# Designing a minibinder against a DUF2203 family protein

A tryptophan, with its broad indole ring, sits in a helix at the binding site of our target, a bacterial DUF2203 family protein. Around it lie charged and nonpolar helical residues, short strands and loops. All structures and binding outcomes here are computed, and none has been tested experimentally.

Target sequence: MPFSDFRVFTIEEANALVPKIARLTERTQRRLDALGAPVDGDKDGLDDAARRIIETWARSVLVHGGQPKGVFTVDFRAPDPNLLWCWAPGERAICHRHFTWESFRDRVSISQRDDFWPGRN

Starting binder: DEAAFPSGFLTPEQLAQLRPMLRLFRETLRRAGRNTRIREKARRAFREFLRNLEFPPYSFYPRRR

The two are predicted to dock like this:
């Protein structure tokens, strides 16, 4: 079955969620920074702790209807079924998009797509 | 239903990539001590690595398989 399980977000709805996603993400980054302190003798335990922190973040994003794409990057299903709004840490609003078959690295600015449409200027 | 959702979001291959980068990050923070600028640089480098560590698409969906 295709992507019917994820919430569909208008760009306005995705933008409304960005502050919460950003705050969640910032807390998670701080928890990973705390693991950067030395932990004697337990290499496997540290790897498990880092994995759990990352996975807790991903599950929290899922609870809000976002799609964790990479570690700390998030996609939101757009009304166009081939399109995802995307967000990365430091972005104050949704400003990029990519197609569902693309990686996060292939994302394009929404402004570039808007500039492509004649008469919208 | 056949849930194909992995027990975690990271594959064994991704964990193998994460381990040395996490070790490097920890060691860099340890060596930096109180030097805030070096610690910030280390955090940015680690976050850049994490940004390129993409989850498999199937890890986000409940699956019957």
């Amino acid at each position: 079955m295709p992507f019917s399980d994820f919430r569909v977000f208008t760009i306005e709805e995705a933008n409304a969620l960005v502050p919460k996603i950003a705050r969640l993400t910032e807390r998670t980054q701080r928890r990973l920074d705390a693991l950067g302190a030395p932990v004697d003798g337990d290499k496997d335990g540290l790897d498990d702790a880092a994995r759990r922190i990352i996975e807790t973040w991903a599950r929290s994003v899922l609870v809000h209807g976002g799609q964790p794409k990479g570690v700390f990057t998030v996609d939101f299903r757009a009304p166009d079924p081939n399109l995802l709004w995307c967000w990365a840490p430091g972005e104050r609003a949704i400003c990029h998009r990519h197609f569902t078959w693309e990686s996060f690295r292939d994302r394009v600015s929404i402004s570039q797509r808007d500039d492509f449409w004649p008469g919208r200027n | 239903d056949e849930a194909a959702f992995p027990s975690g979001f990271l594959t064994p291959e991704q964990l193998a990539q994460l381990r040395p980068m996490l070790r490097l990050f920890r060691e860099t923070l340890r060596r930096a001590g109180r030097n805030t600028r070096i610690r910030e640089k280390a955090r940015r480098a680690f976050r850049e690595f994490l940004r390129n560590l993409e989850f498999p698409p199937y890890s986000f969906y409940p699956r019957r398989r």

Each design makes one change to the binder and is compared with the template, the best design so far.

## Arg47 to Tyr

The Arg47 to Tyr variant should bind far more tightly than the starting design. In the binder's second helix, arginine forms a salt bridge with target Asp33. Tyrosine hydrogen bonds to that aspartate and to the backbone of target Gln29, and packs against target Gln29 and Phe72. A ring with a polar tip seems to suit this mixed surface, although the binder also shifts, and its Leu10 gains a backbone hydrogen bond to target Glu55. This design becomes the template.

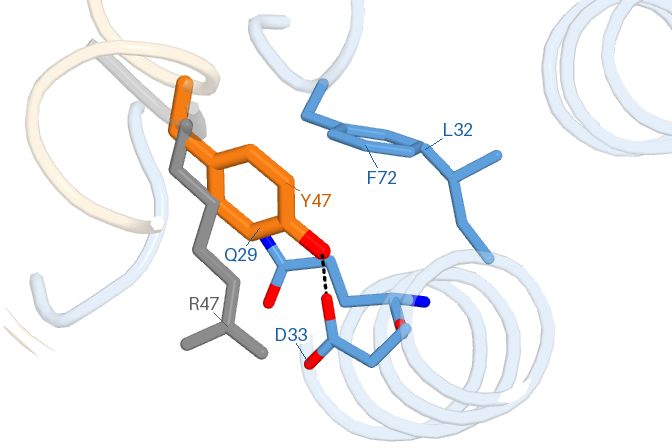
Arg47 to Tyr, with the old side chain gray, the new one orange, and target Gln29, Leu32, Asp33 and Phe72 blue. Here and below, any dashes link polar atoms that lie close in one sampled model; a bond that most other predictions lack is treated as absent in the text.

## Phe55 to Leu

With Phe55 changed to Leu, predicted recognition of the target is much poorer. This loop phenylalanine nestles among target Trp57, Ala58, Pro68, Gly70 and Val71. Leucine keeps the backbone hydrogen bond to target Lys69 but loses Trp57, Ala58 and Val71 as the binder shifts. It is probably too small to span the pocket, and Phe55 stays.

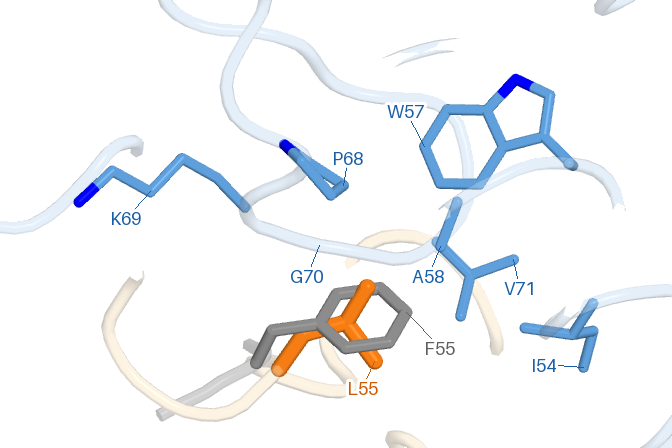
Phe55 to Leu, with target Trp57, Ala58, Pro68 and Val71.

## Tyr47 to His

When Tyr47 becomes His, modelled binding goes down. Histidine still touches target Gln29 and hydrogen bonds to Asp33, but the binder moves, and the Gln29 backbone bond and Phe72 packing disappear. The shorter ring apparently cannot reach all of tyrosine's partners, so we keep Tyr47.

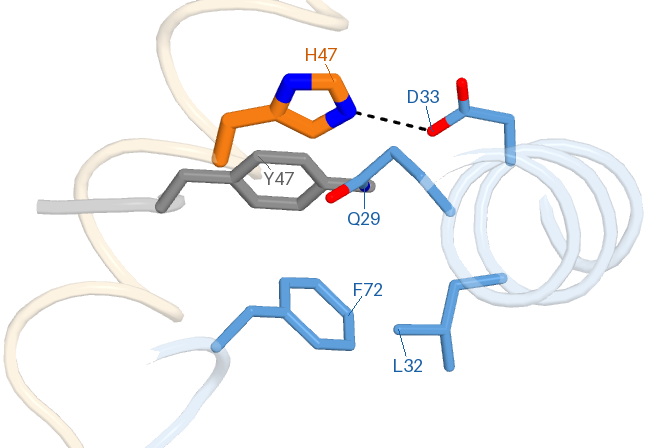
Tyr47 to His, with target Gln29, Asp33 and Phe72.

## Phe60 to Leu

When Phe60 is changed to Leu, the predicted grip on the target is about the same. This loop position trades target Phe3 and Phe6 for Pro68 in a shifted pose. One nonpolar contact may compensate for another. The template keeps Phe60.

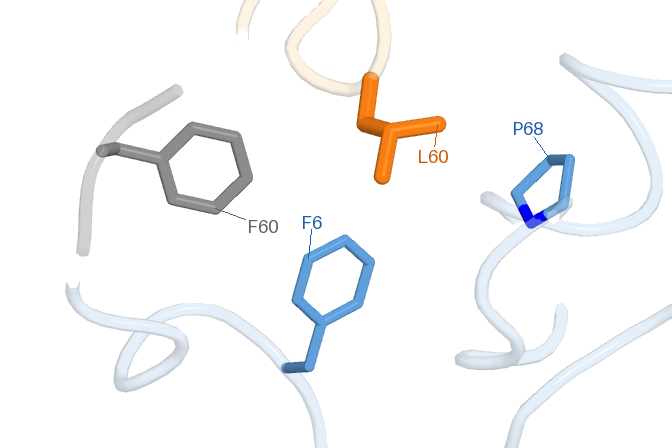
Phe60 to Leu near target Phe6 and Pro68, with the old binder laid onto the new pose.

## Arg43 to Asn

For Arg43 to Asn, computed binding deteriorates sharply relative to the template. From the second helix, arginine lies against target Asp33 and forms a salt bridge with it. Short, neutral asparagine makes no lasting contact, and the binder shifts. Both reach and charge probably matter, and Arg43 remains.

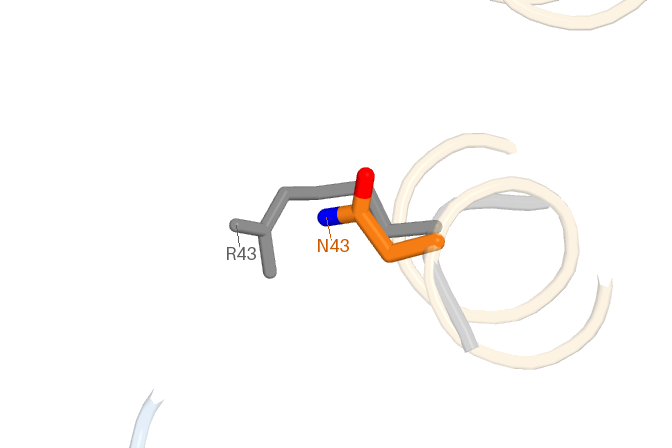
Arg43 to Asn, with the old binder laid onto the new pose and no target residue close enough to draw.

## Leu22 to Phe

The Leu22 to Phe variant should bind more tightly than the template. Leucine, in the first helix, touches target Ala50, and phenylalanine extends that contact to Leu35 and Gly36. Alanine and glycine take up little room, which plausibly lets a flat ring settle close to the target's helices. The template now carries both Phe22 and Tyr47.

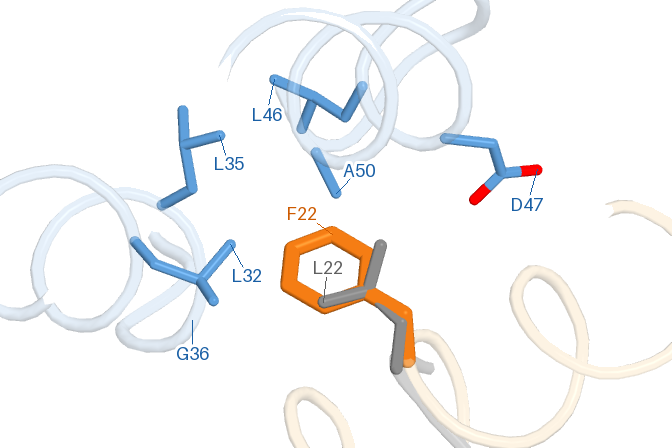
Leu22 to Phe, with target Leu35, Gly36 and Ala50.

## Tyr58 to Pro

With Tyr58 changed to Pro, predicted recognition is essentially intact. The loop tyrosine rests on target Phe3 and Phe6, while proline keeps Phe6 and exchanges Phe3 for Gln67. An aromatic ring seems dispensable here, but with no clear gain, Tyr58 stays.

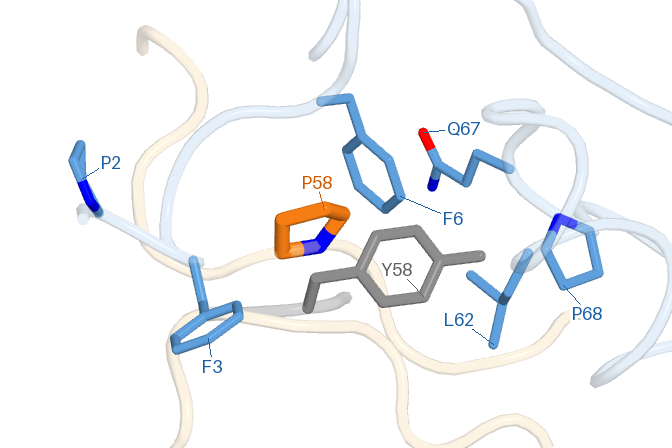
Tyr58 to Pro, with target Phe3, Phe6 and Gln67.

## Phe46 to Tyr

When Phe46 becomes Tyr, modelled binding drops steeply. Phenylalanine in the second helix sits against target Leu32, which tyrosine only grazes, and binder Arg23 loses its salt bridge to target Asp47. The added hydroxyl may fit poorly in nonpolar surroundings. We keep Phe46.

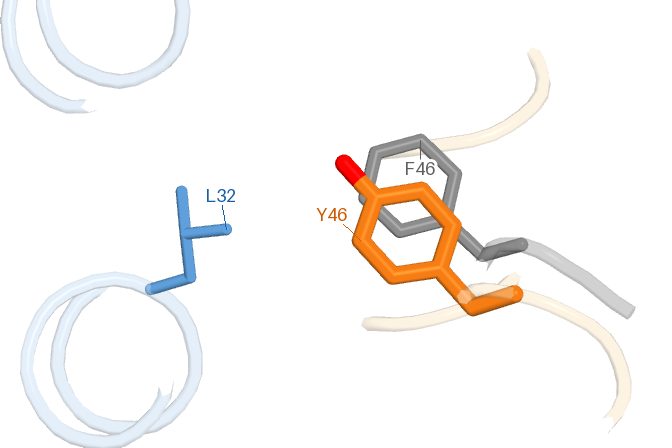
Phe46 to Tyr, with target Leu32.

## Arg51 to Gln

When Arg51 is changed to Gln, the interaction should hold at about the same strength. Both side chains reach from the second helix to target Phe104, and glutamine also touches Thr73. This suggests that the positive charge is not essential. The template retains Arg51.

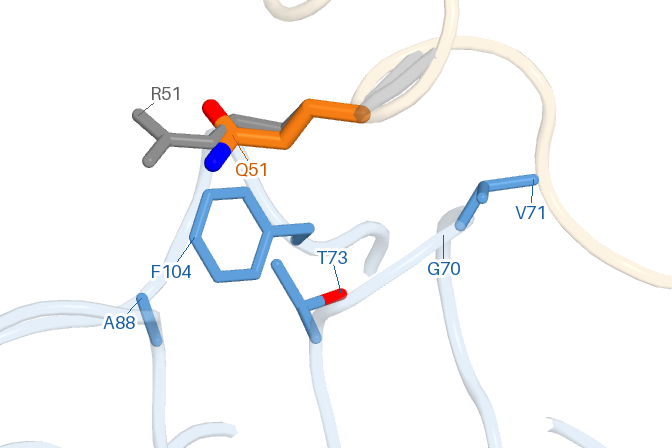
Arg51 to Gln, with target Thr73 and Phe104.

## Phe9 to Pro

For Phe9 to Pro, computed binding is much weaker than the template's. Phenylalanine, in the loop before the first helix, lies across target Glu55 and Arg59. Proline keeps only Glu55, and neighboring binder Leu10 loses its backbone hydrogen bond to that residue. Lost surface and a constrained backbone may both contribute, and Phe9 stays.

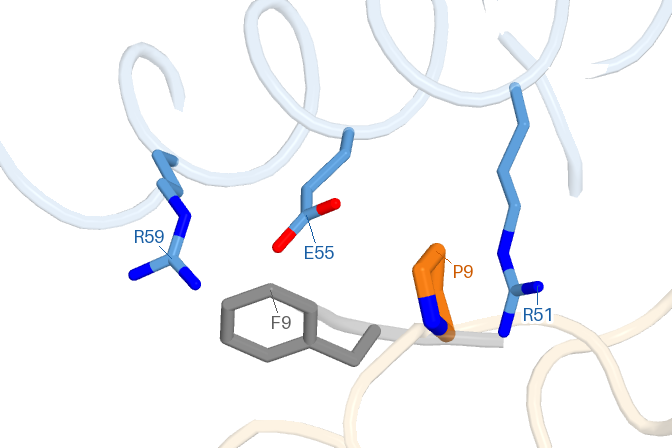
Phe9 to Pro, with target Glu55 and Arg59.

## Leu53 to Gln

The Leu53 to Gln variant should bind far less tightly. Just past the second helix, leucine both packs against target Val71 and shares a backbone hydrogen bond with it. Glutamine keeps only the bond, and binder Leu50 loses its own backbone bond to Val71. Nonpolar packing probably steadies this pairing, so Leu53 remains.

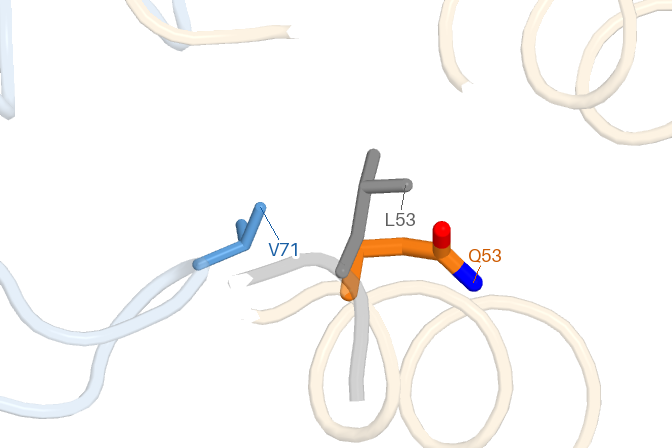
Leu53 to Gln, with target Val71.

## Arg51 to Ala

With Arg51 changed to Ala, predicted recognition is poorer. Alanine still touches target Phe104, so this position's contacts do not readily explain the decline, though binder Glu54 loses its packing against target Gly70. Since glutamine is tolerated, some side-chain length may help support the area. Arg51 is kept.

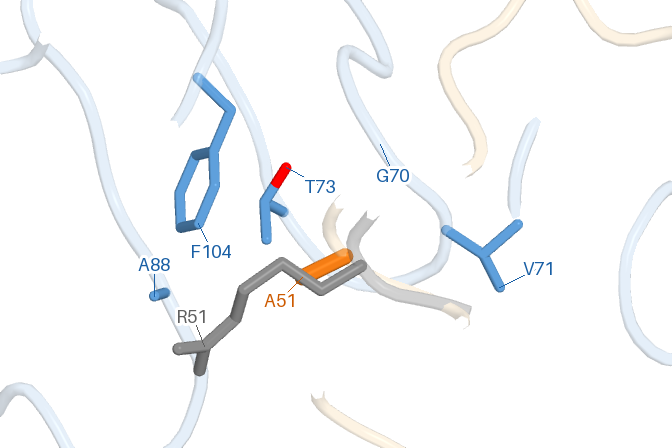
Arg51 to Ala, with target Gly70, Thr73 and Phe104.

## Arg51 to Trp

When Arg51 becomes Trp, modelled binding falls a long way. Tryptophan adds target Thr73 and Ala88 to the Phe104 contact, but backbone hydrogen bonds from binder Leu50 to target Val71 and from binder Leu10 to target Glu55 are lost. The rigid indole may disturb a fit that flexible arginine and glutamine allow, showing that extra contact need not help. Arg51 again stays.

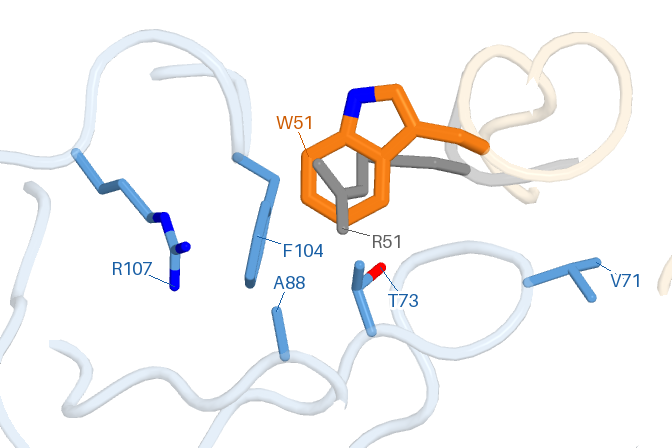
Arg51 to Trp, with target Val71, Thr73, Ala88 and Phe104.

## Leu50 to His

When Leu50 is changed to His, binding should weaken greatly. This second-helix leucine presses against target Val71 and Phe72 and pairs its backbone with Val71. With histidine, the binder cannot be placed reliably, so we cannot describe new contacts. A polar ring is plausibly a poor match for this greasy patch. The template keeps Leu50.

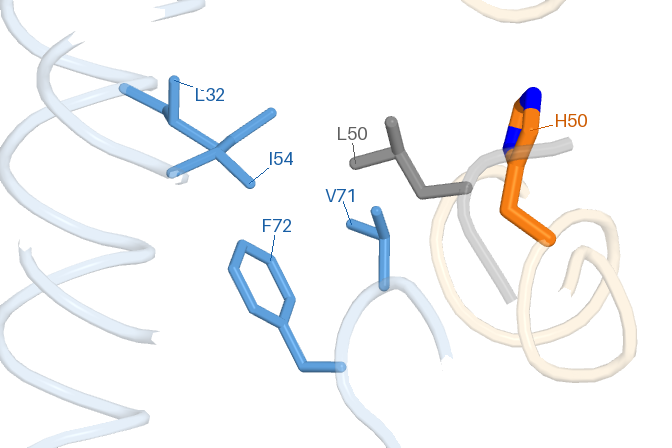
Leu50 to His, with target Leu32, Ile54, Val71 and Phe72.

## Ser59 to Met

For Ser59 to Met, computed binding declines relative to the template. Neither side chain makes a consistent target contact from this loop position. Elsewhere, binder Phe9 gains contacts while binder Leu18 leaves target Arg51, but these offer no clear explanation. Ser59 remains.

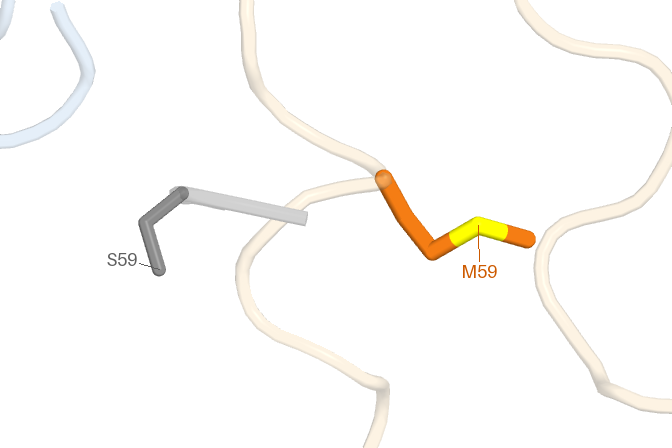
Ser59 to Met, with the old binder laid onto the new pose and no target residue close enough to draw.

## Phe55 to Met

The Phe55 to Met variant should bind much less tightly. Methionine keeps target Pro68, Val71 and the Lys69 backbone bond, but gives up Trp57, Ala58 and Gly70. Like leucine, it is nonpolar yet misses the tryptophan, suggesting that the pocket needs the ring's size and shape. Phe55 stays.

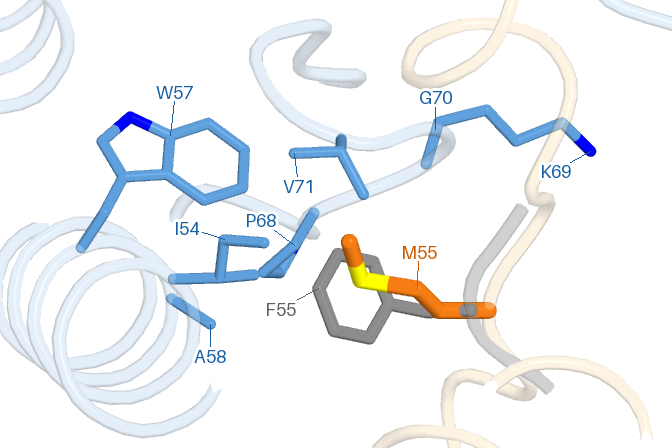
Phe55 to Met, with target Trp57, Ala58, Pro68, Gly70 and Val71.

## What this target wants from a binder

The best design combines Arg47 to Tyr with Leu22 to Phe. Its modelled interface is confident, and it is predicted to bind far better than the starting binder.

Final binder: DEAAFPSGFLTPEQLAQLRPMFRLFRETLRRAGRNTRIREKARRAFYEFLRNLEFPPYSFYPRRR

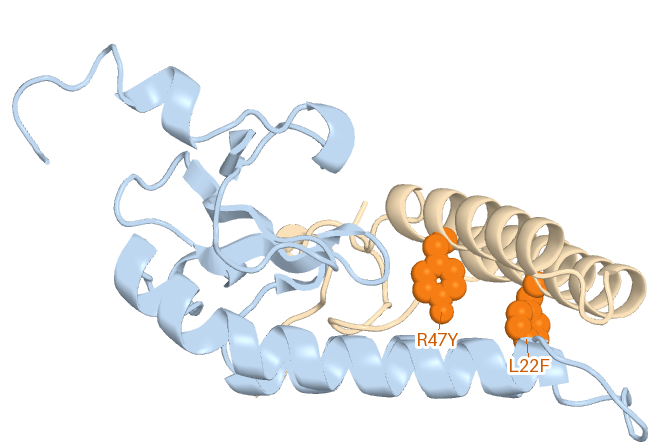
The final complex, with the target pale blue, the binder pale orange and the changed side chains as orange spheres.

The predictions favor a nonpolar core, with binder Phe55 beside target Trp57, binder Leu50 and Leu53 against target Val71, and binder Phe46 on target Leu32. Backbone hydrogen bonds to target Lys69 and Val71 accompany this packing. Farther out, they favor binder Phe22 over target Leu35, Gly36 and Ala50, and binder Phe9 across target Glu55 and Arg59. Target Asp33 is best served by a long, positive side chain at binder position 43 and a tyrosine at 47, which also reaches target Gln29 and Phe72.

Binder positions 58 and 60 appear more forgiving, and 51 accepts arginine or glutamine. The predictions argue against adding polar groups at 46, 50 or 53, giving up the rings at 9 or 55, shortening 43 or 47, and placing alanine or tryptophan at 51 or methionine at 59.